A leucine at the end of a helix lies in the middle of this site on a GNAT family N-acetyltransferase from Rhizobium. It offers a binder both a greasy side chain to lean on and a backbone to hydrogen bond with.

Target sequence: MTTLEGSKVRLRRASAEDAEARFALGRDPEISRMFGVSQADVIPMTFEAAKQWAEGHANDPHAWIIEVSGRLIGEIKFHSIHANDRRASMAIGIYDRTELNKGAGTEAIRLLLAHAFEELGLHRIAVRVLAYNERAIRAYVKCGFKVEGRERESAFVDGNWHDDVMMALLATEFGG

Starting nanobody (VHH): EVQLVESGGGLVQAGGSLRLSCVASGIDIRNAILAWYRQPPGNERDWVATINTAVLKYADSVKGRFTVSRDNAKNTLYLQMNSLEPEDTATYYCWDFLTDIWGQGTLVTVSS

Structure prediction before any mutation:
């Protein structure tokens, strides 16, 4: 995997040495809820968990670390890759609360989309996002994603059923 | 076990041409997303070109001079390099997106 450089954000390969930075960020219950984890199920970040996370990412050929000013703030990746159909799904996680709502997520998404469409020649990128995760939905809309539907009551979080919103972007719709 | 093996590198004068080969085993290149990268001496690897089932993509620095192609019967990817410049001097690698497997590289040296 190559490094992708933006104005604020850098996407780089993970390494086992990322364990310390991941550990320092902890596991914020509100951030975890945006990924469908009930508050009662949030387990504090241990160094062993951070080490396993870093090793897992170092071994994931389709995952990038999101950096701002040399600091690890999160991750972005392709998954569910279908090379013959030239499509993949995307997932993003920002773990540093101080970088939420500052454009880092939107820039990371745009960098990976440019890589997907302009270098790899993929045709379609899809995302799945919890309906209450309005920040992520707004970021995807800013990047040109279009809603394709909802999976009704697909997540049970903090005692309530919630929908997932399905969105996608086609290569012909990407401005770059 | 996926394997990619590059060949065809060498010394060439500026303005010259070379054709690199990348023989694949363990994958069927017809359905793969395959790319050429290059690493100039003392520098990071740079993306050069990609071929997939439908499209060809080229870095701006090589457009019009380099052509990527494949021979499905030989399971081989090619990079035809024309109008070579000293700045094209690098080790050239082929790469498979899905498996993230790299070849060993083949050195291209362009003399002025």
């Amino acid at each position: 995997m190559t490094t992708l450089e933006g104005s604020k954000v850098r996407l780089r390969r993970a390494s086992a040495e990322d364990a310390e930075a991941r550990f320092a960020l902890g596991r914020d219950p509100e951030i975890s809820r945006m990924f469908g984890v009930s508050q009662a199920d949030v387990i504090p970040m241990t160094f062993e968990a951070a080490k396993q996370w870093a090793e897992g990412h170092a071994n994931d050929p389709h995952a990038w670390i999101i950096e701002v000013s040399g600091r690890l703030i999160g991750e972005i990746k392709f998954h569910s890759i279908h090379a013959n159909d030239r499509r993949a799904s995307m997932a993003i996680g920002i773990y540093d609360r101080t970088e939420l709502n500052k454009g880092a997520g939107t820039e990371a998404i745009r960098l990976l989309l440019a890589h997907a469409f302009e270098e790899l020649g993929l045709h379609r990128i899809a995302v799945r996002v919890l309906a209450y995760n309005e920040r992520a939905i707004r970021a995807y809309v800013k990047c040109g994603f279009k809603v394709e539907g909802r999976e009704r009551e697909s997540a049970f979080v903090d005692g309530n059923w919630h929908d997932d919103v399905m969105m996608a972007l086609l290569a012909t719709e990407f401005g770059g | 076990e996926v394997q990619l093996v590059e060949s065809g590198g060498g010394l060439v004068q500026a303005g010259g041409s070379l054709r690199l080969s990348c023989v694949a085993s363990g994958i069927d290149i017809r359905n793969a997303i395959l790319a050429w990268y290059r690493q100039p001496p003392g520098n990071e690897r740079d993306w050069v070109a990609t071929i997939n089932t439908a499209v060809l993509k080229y870095a701006d620095s090589v457009k019009g001079r380099f052509t990527v192609s494949r021979d499905n019967a030989k399971n081989t990817l090619y990079l035809q390099m024309n109008s070579l410049e000293p700045e094209d001097t690098a080790t050239y690698y082929c790469w498979d997106f899905l498996t993230d497997i790299w070849g060993q590289g083949t050195l291209v040296t362009v003399s002025s």

Every structure and effect on binding described here was computed, not measured. Numbering runs sequentially along each chain, without an antibody scheme.

In the starting model, the nanobody met that leucine, target L120, through T50 and N52 in CDR2 and W95 and F97 in CDR3. Each round made changes to the working design, meaning the best one so far.

## Round 1: T53R/A54E/T99I

In CDR2, T53 grazed target N84 and R86, and A54 rested on that same arginine. T99 in CDR3 had no steady partner. Together, the changes were predicted to strengthen binding, and all were kept.

R53 hydrogen bonded to target N84 and lay against target R86, while E54 and I99 made no lasting contact. Binder K57 also gained a hydrogen bond to the backbone of target F117. Arginine's longer reach may have helped, but its share cannot be separated from the others.

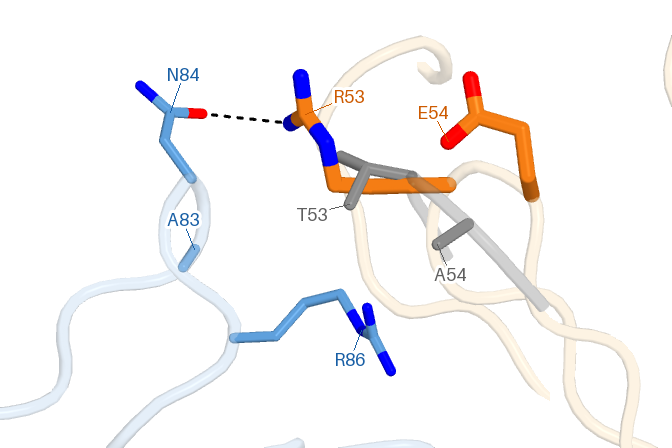
T53R and A54E near target A83, N84 and R86, with old side chains in gray, new ones in orange and target residues in blue. Each close-up shows one of several predicted models, with close polar atoms joined by dashes; the discussion ignores those that don't recur across predictions.

## Round 2: F97V/L98I/D100Q

In CDR3, F97 sat among target H62, F78, I81 and L120, its backbone hydrogen bonded to the histidine. L98 touched target A83. D100 formed a salt bridge with target R13, bonded to the backbone of target M1 and leaned on target P61.

The variant badly underperformed in silico and was dropped. It could not be placed reliably on the target. Valine probably fills too little of the ring's space, and glutamine lacks the charge for a salt bridge, but no change was tested alone.

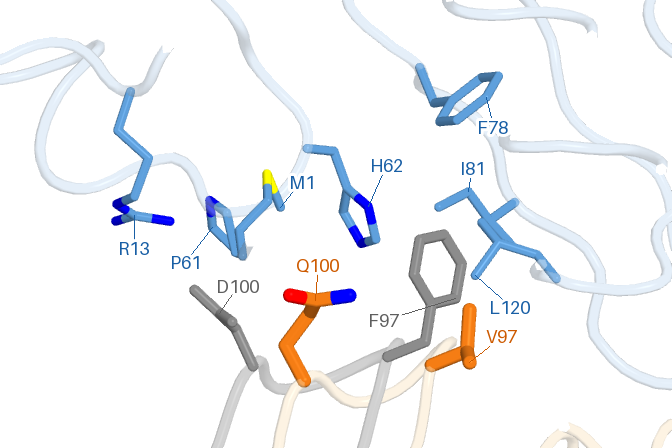
F97V and D100Q with target R13, H62, F78, I81 and L120.

## Round 3: F97T/D100L

The ring in the target's hydrophobic pocket became threonine, and the aspartate paired with target R13 became leucine. Predicted binding weakened sharply, so the working design stayed. No trustworthy pose emerged, perhaps because a small polar group now faced greasy residues while a greasy one faced a charge.

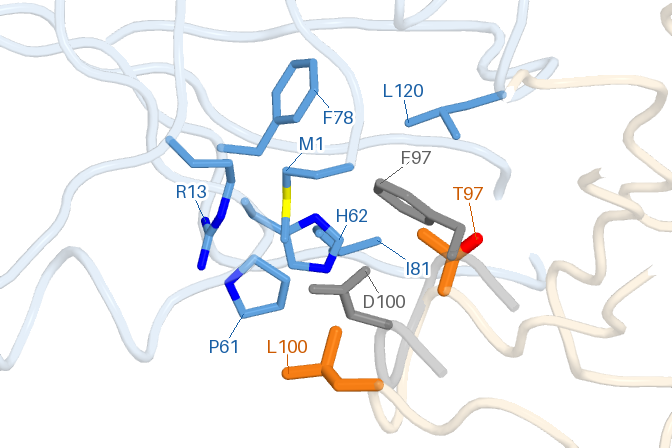
F97T and D100L with target M1, R13, H62, F78 and L120.

## Round 4: F97W

Tryptophan replaced the phenylalanine lying against target H62, F78, I81 and L120. It underperformed in silico and was not kept.

W97 retained those contacts and reached target L122 as well. However, binder W95 came off target L120, L98 left target A83, and D100 lost its hydrogen bond to target M1. The larger ring seems to have fitted at its neighbors' expense.

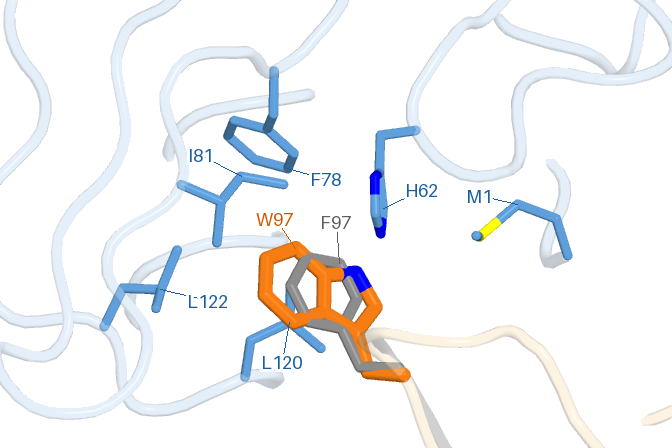
F97W among target M1, H62, F78, I81, L120 and L122.

## Round 5: R30K/A32E/R53S

R30 and A32 in CDR1 had no steady target contact, whereas R53 engaged target N84 and R86. Predicted binding was essentially unchanged, and the working design was retained.

None of the new residues held on to the target. Either the contacts of R53 were worth little here, or the other changes offset their loss.

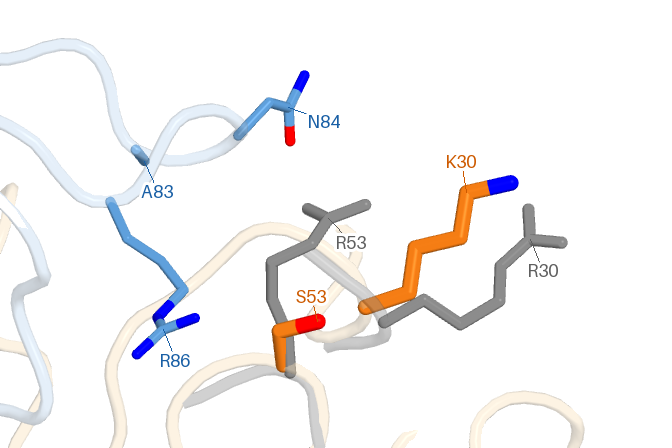
R53S and R30K with target A83, N84 and R86.

## Round 6: I33M

I33 in CDR1 only brushed target L120 and L122. Methionine in its place was predicted to weaken binding and was set aside.

M33 settled against both leucines, but binder W95 lost its packing on target M1, and D100 its hydrogen bond there. Closer contact in one place may have disturbed the fit in another.

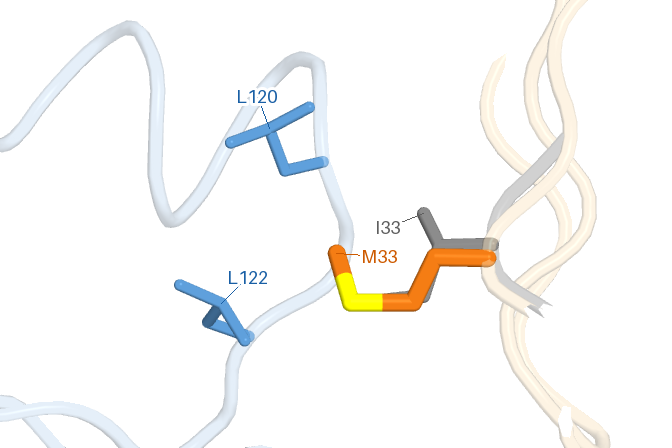
I33M beside target L120 and L122.

## Round 7: I33T/N52D

The lightly engaged I33 changed along with N52, which lay on target R86 and hydrogen bonded to the backbone of target L120 and G121. In silico, the pair underperformed by a wide margin and was discarded.

The model found no convincing placement. Asparagine can donate hydrogen bonds to backbone carbonyls and aspartate cannot, which is a plausible cause, though I33T may have contributed.

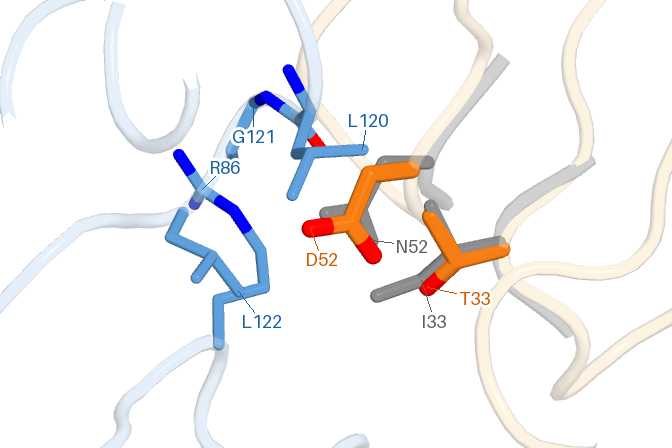
N52D and I33T, laid onto the earlier design's pose, with target R86, L120, G121 and L122.

## Round 8: R30E/L98Y

R30 had no regular partner on the target, and L98 rested on target A83. This variant outperformed the working design in silico and took its place.

Y98 covered both I81 and A83 of the target, and its backbone hydrogen bonded to target H62. A broad ring probably suits this nonpolar patch. E30 made no steady contact, although the charge reversal could have mattered too.

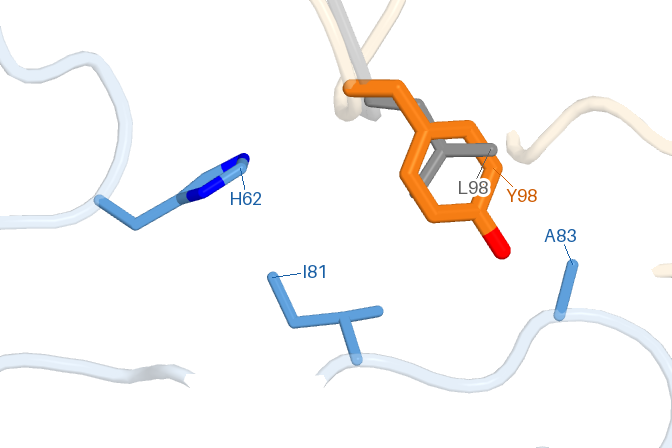
L98Y against target H62, I81 and A83.

## Round 9: F97W

Tryptophan was tried again, now beside Y98, where F97 still touched target H62, F78, I81 and L120. The change was predicted to weaken binding greatly, and F97 stayed.

W97 again reached target L122, but its backbone hydrogen bond to target H62 was gone. Binder Y98 also slipped off target A83, and W102 off target T2. Once more, the extra bulk appeared to unsettle the surrounding interface.

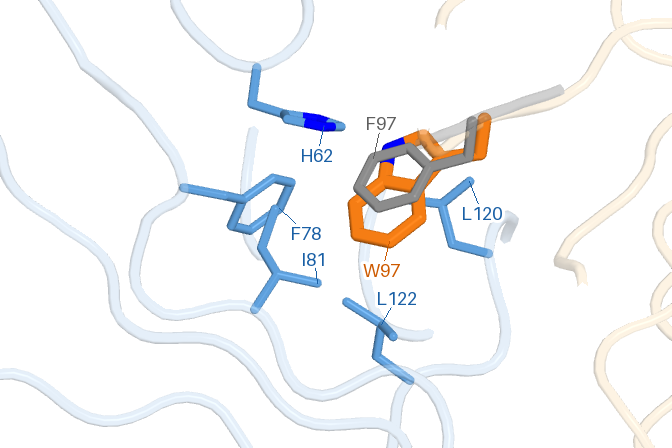
F97W with target H62, F78, I81, L120 and L122.

## Round 10: N31S/Y98F

N31 in CDR1 skimmed target A83 and N84, while Y98 lay over target I81 and A83. The pair underperformed in silico and was not carried forward.

F98 kept the tyrosine's contacts and S31 still grazed target A83, though binder W102 lost touch with target T2. The contacts do not reveal which change was responsible.

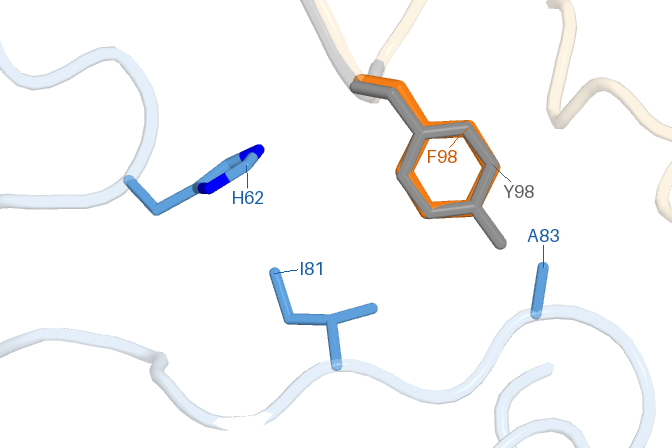
Y98F beside target H62, I81 and A83.

## Round 11: R53L/F97Y/D100N

R53 had engaged target N84 and R86, F97 had filled the pocket, and D100 had met target M1, R13 and P61. Much weaker binding was predicted, leaving the working design as it was.

With no dependable pose, the cause is uncertain. D100N removed the salt bridge's negative charge, and F97Y may have pushed a hydroxyl into nonpolar surroundings.

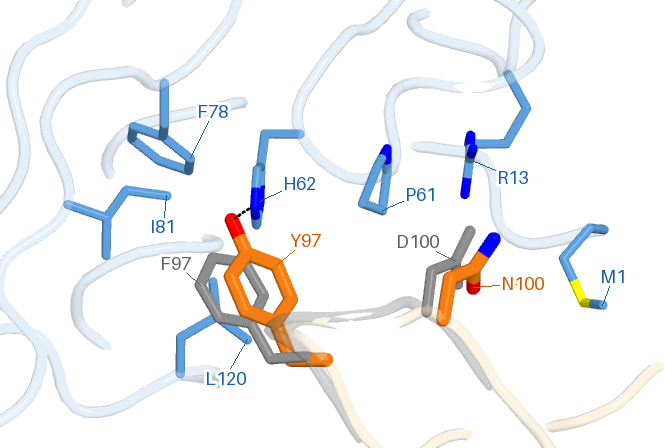
F97Y and D100N with target M1, R13, P61, H62, F78 and L120.

## Round 12: N31H/F97Y

N31 lay at the fringe of target A83 and N84, and F97 in the pocket lined by target F78, I81 and L120. The variant heavily underperformed in silico and was dropped.

Its position on the target was unresolved. F97Y was shared with the previous round, which casts suspicion on the hydroxyl without clearing N31H.

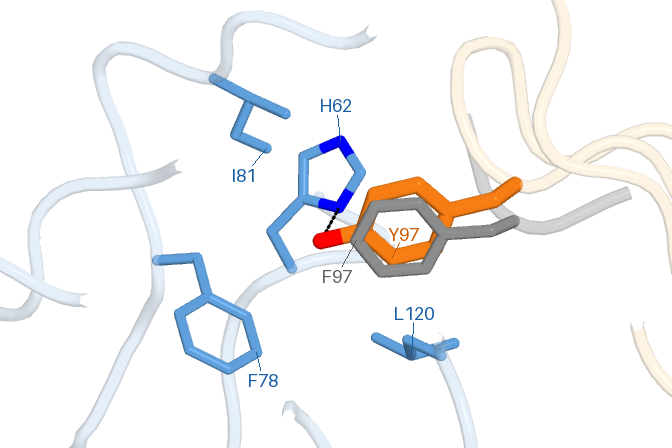
F97Y among target H62, F78, I81 and L120.

## Round 13: N52M/V55W/F97R

N52 had bonded to the target backbone at L120 and G121, V55 had leaned on target R86, and F97 had occupied the pocket. These changes were predicted to weaken binding severely, and none was kept.

No reliable complex was modelled. Losing the amide's hydrogen bonds and burying a charge are both likely costs, while the part played by V55W is unknown.

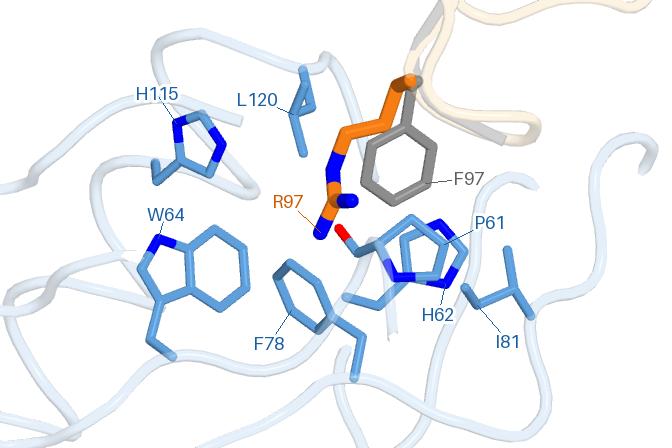
F97R, laid onto the earlier design's pose, with target H62, W64, F78, I81, H115 and L120.

## Round 14: N52Y

N52 changed alone, from its place against target R86 and the backbone of target L120 and G121. Tyrosine underperformed drastically in silico, so asparagine remained.

The variant had no credible pose. A large ring probably cannot fit where the compact amide did, or reproduce its hydrogen bonds.

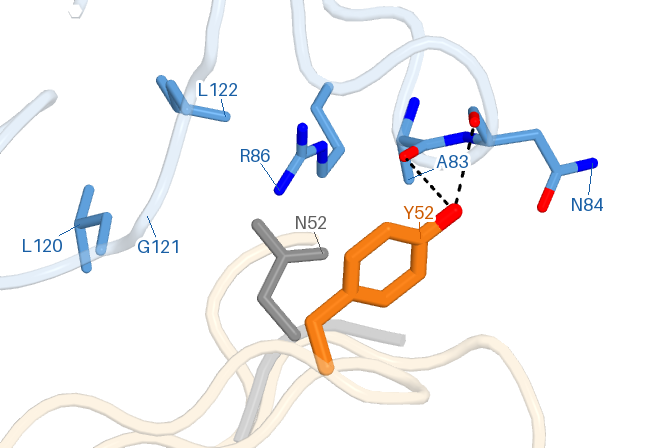
N52Y near target R86, L120, G121 and L122.

## Round 15: A32S

A32 in CDR1 made no steady contact with the target. Serine there was predicted to strengthen binding and joined the working design.

S32 made no steady contact either, so the interface does not explain the gain. Its hydroxyl might influence the shape of the loop.

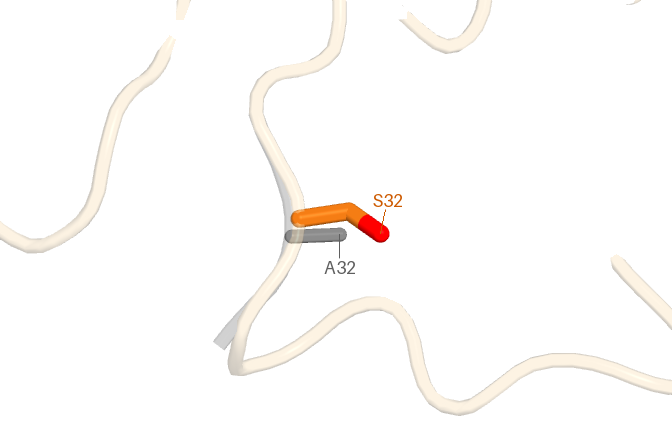
A32S, with no target residue close enough to be drawn.

## Round 16: R53G

R53 hydrogen bonded to target N84 and lay against target N84 and R86. Glycine underperformed in silico and was rejected.

G53 had no lasting target contact. Yet serine had given up similar contacts in round 5, alongside other changes, at no net cost. Glycine's added flexibility may therefore be part of the explanation.

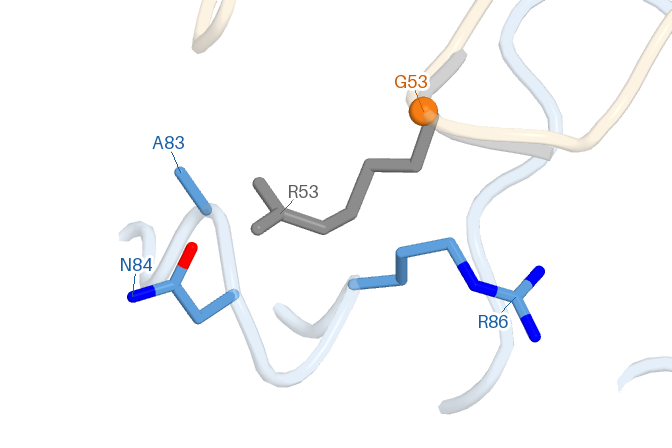
R53G beside target A83, N84 and R86.

## What this target wants

The best design came from round 15 and carried R30E/A32S/T53R/A54E/L98Y/T99I. It far outperformed the start in silico, with moderate confidence in its predicted interface.

Final sequence: EVQLVESGGGLVQAGGSLRLSCVASGIDIENSILAWYRQPPGNERDWVATINREVLKYADSVKGRFTVSRDNAKNTLYLQMNSLEPEDTATYYCWDFYIDIWGQGTLVTVSS

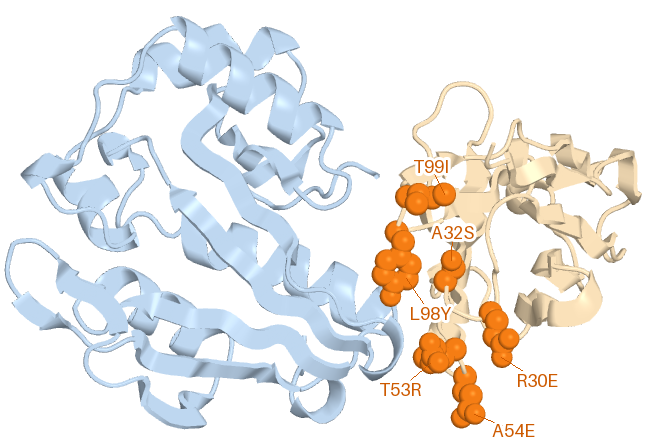
The final complex, with the target in pale blue, the binder in pale orange and side chains that differ from the start as orange spheres.

The predictions favor phenylalanine at binder position 97, in the pocket formed by target H62, F78, I81 and L120. They also favor a compact hydrogen bond donor, N52, against the target backbone at L120 and G121, with binder T50 and K57 bonding to the same stretch. An acidic D100 suits target R13, although it was only ever changed together with F97.

Around that core, the preferred design has tyrosine at 98 over target I81 and A83, arginine at 53 beside target N84, and serine at 32. The models argue against tryptophan at 97, tyrosine at 52, methionine at 33 and glycine at 53. Small, polar or charged replacements for F97 also look unfavorable, though they came only in combinations. Extra bulk near target L120 and L122 deserves particular caution, since contacts gained there came with losses elsewhere.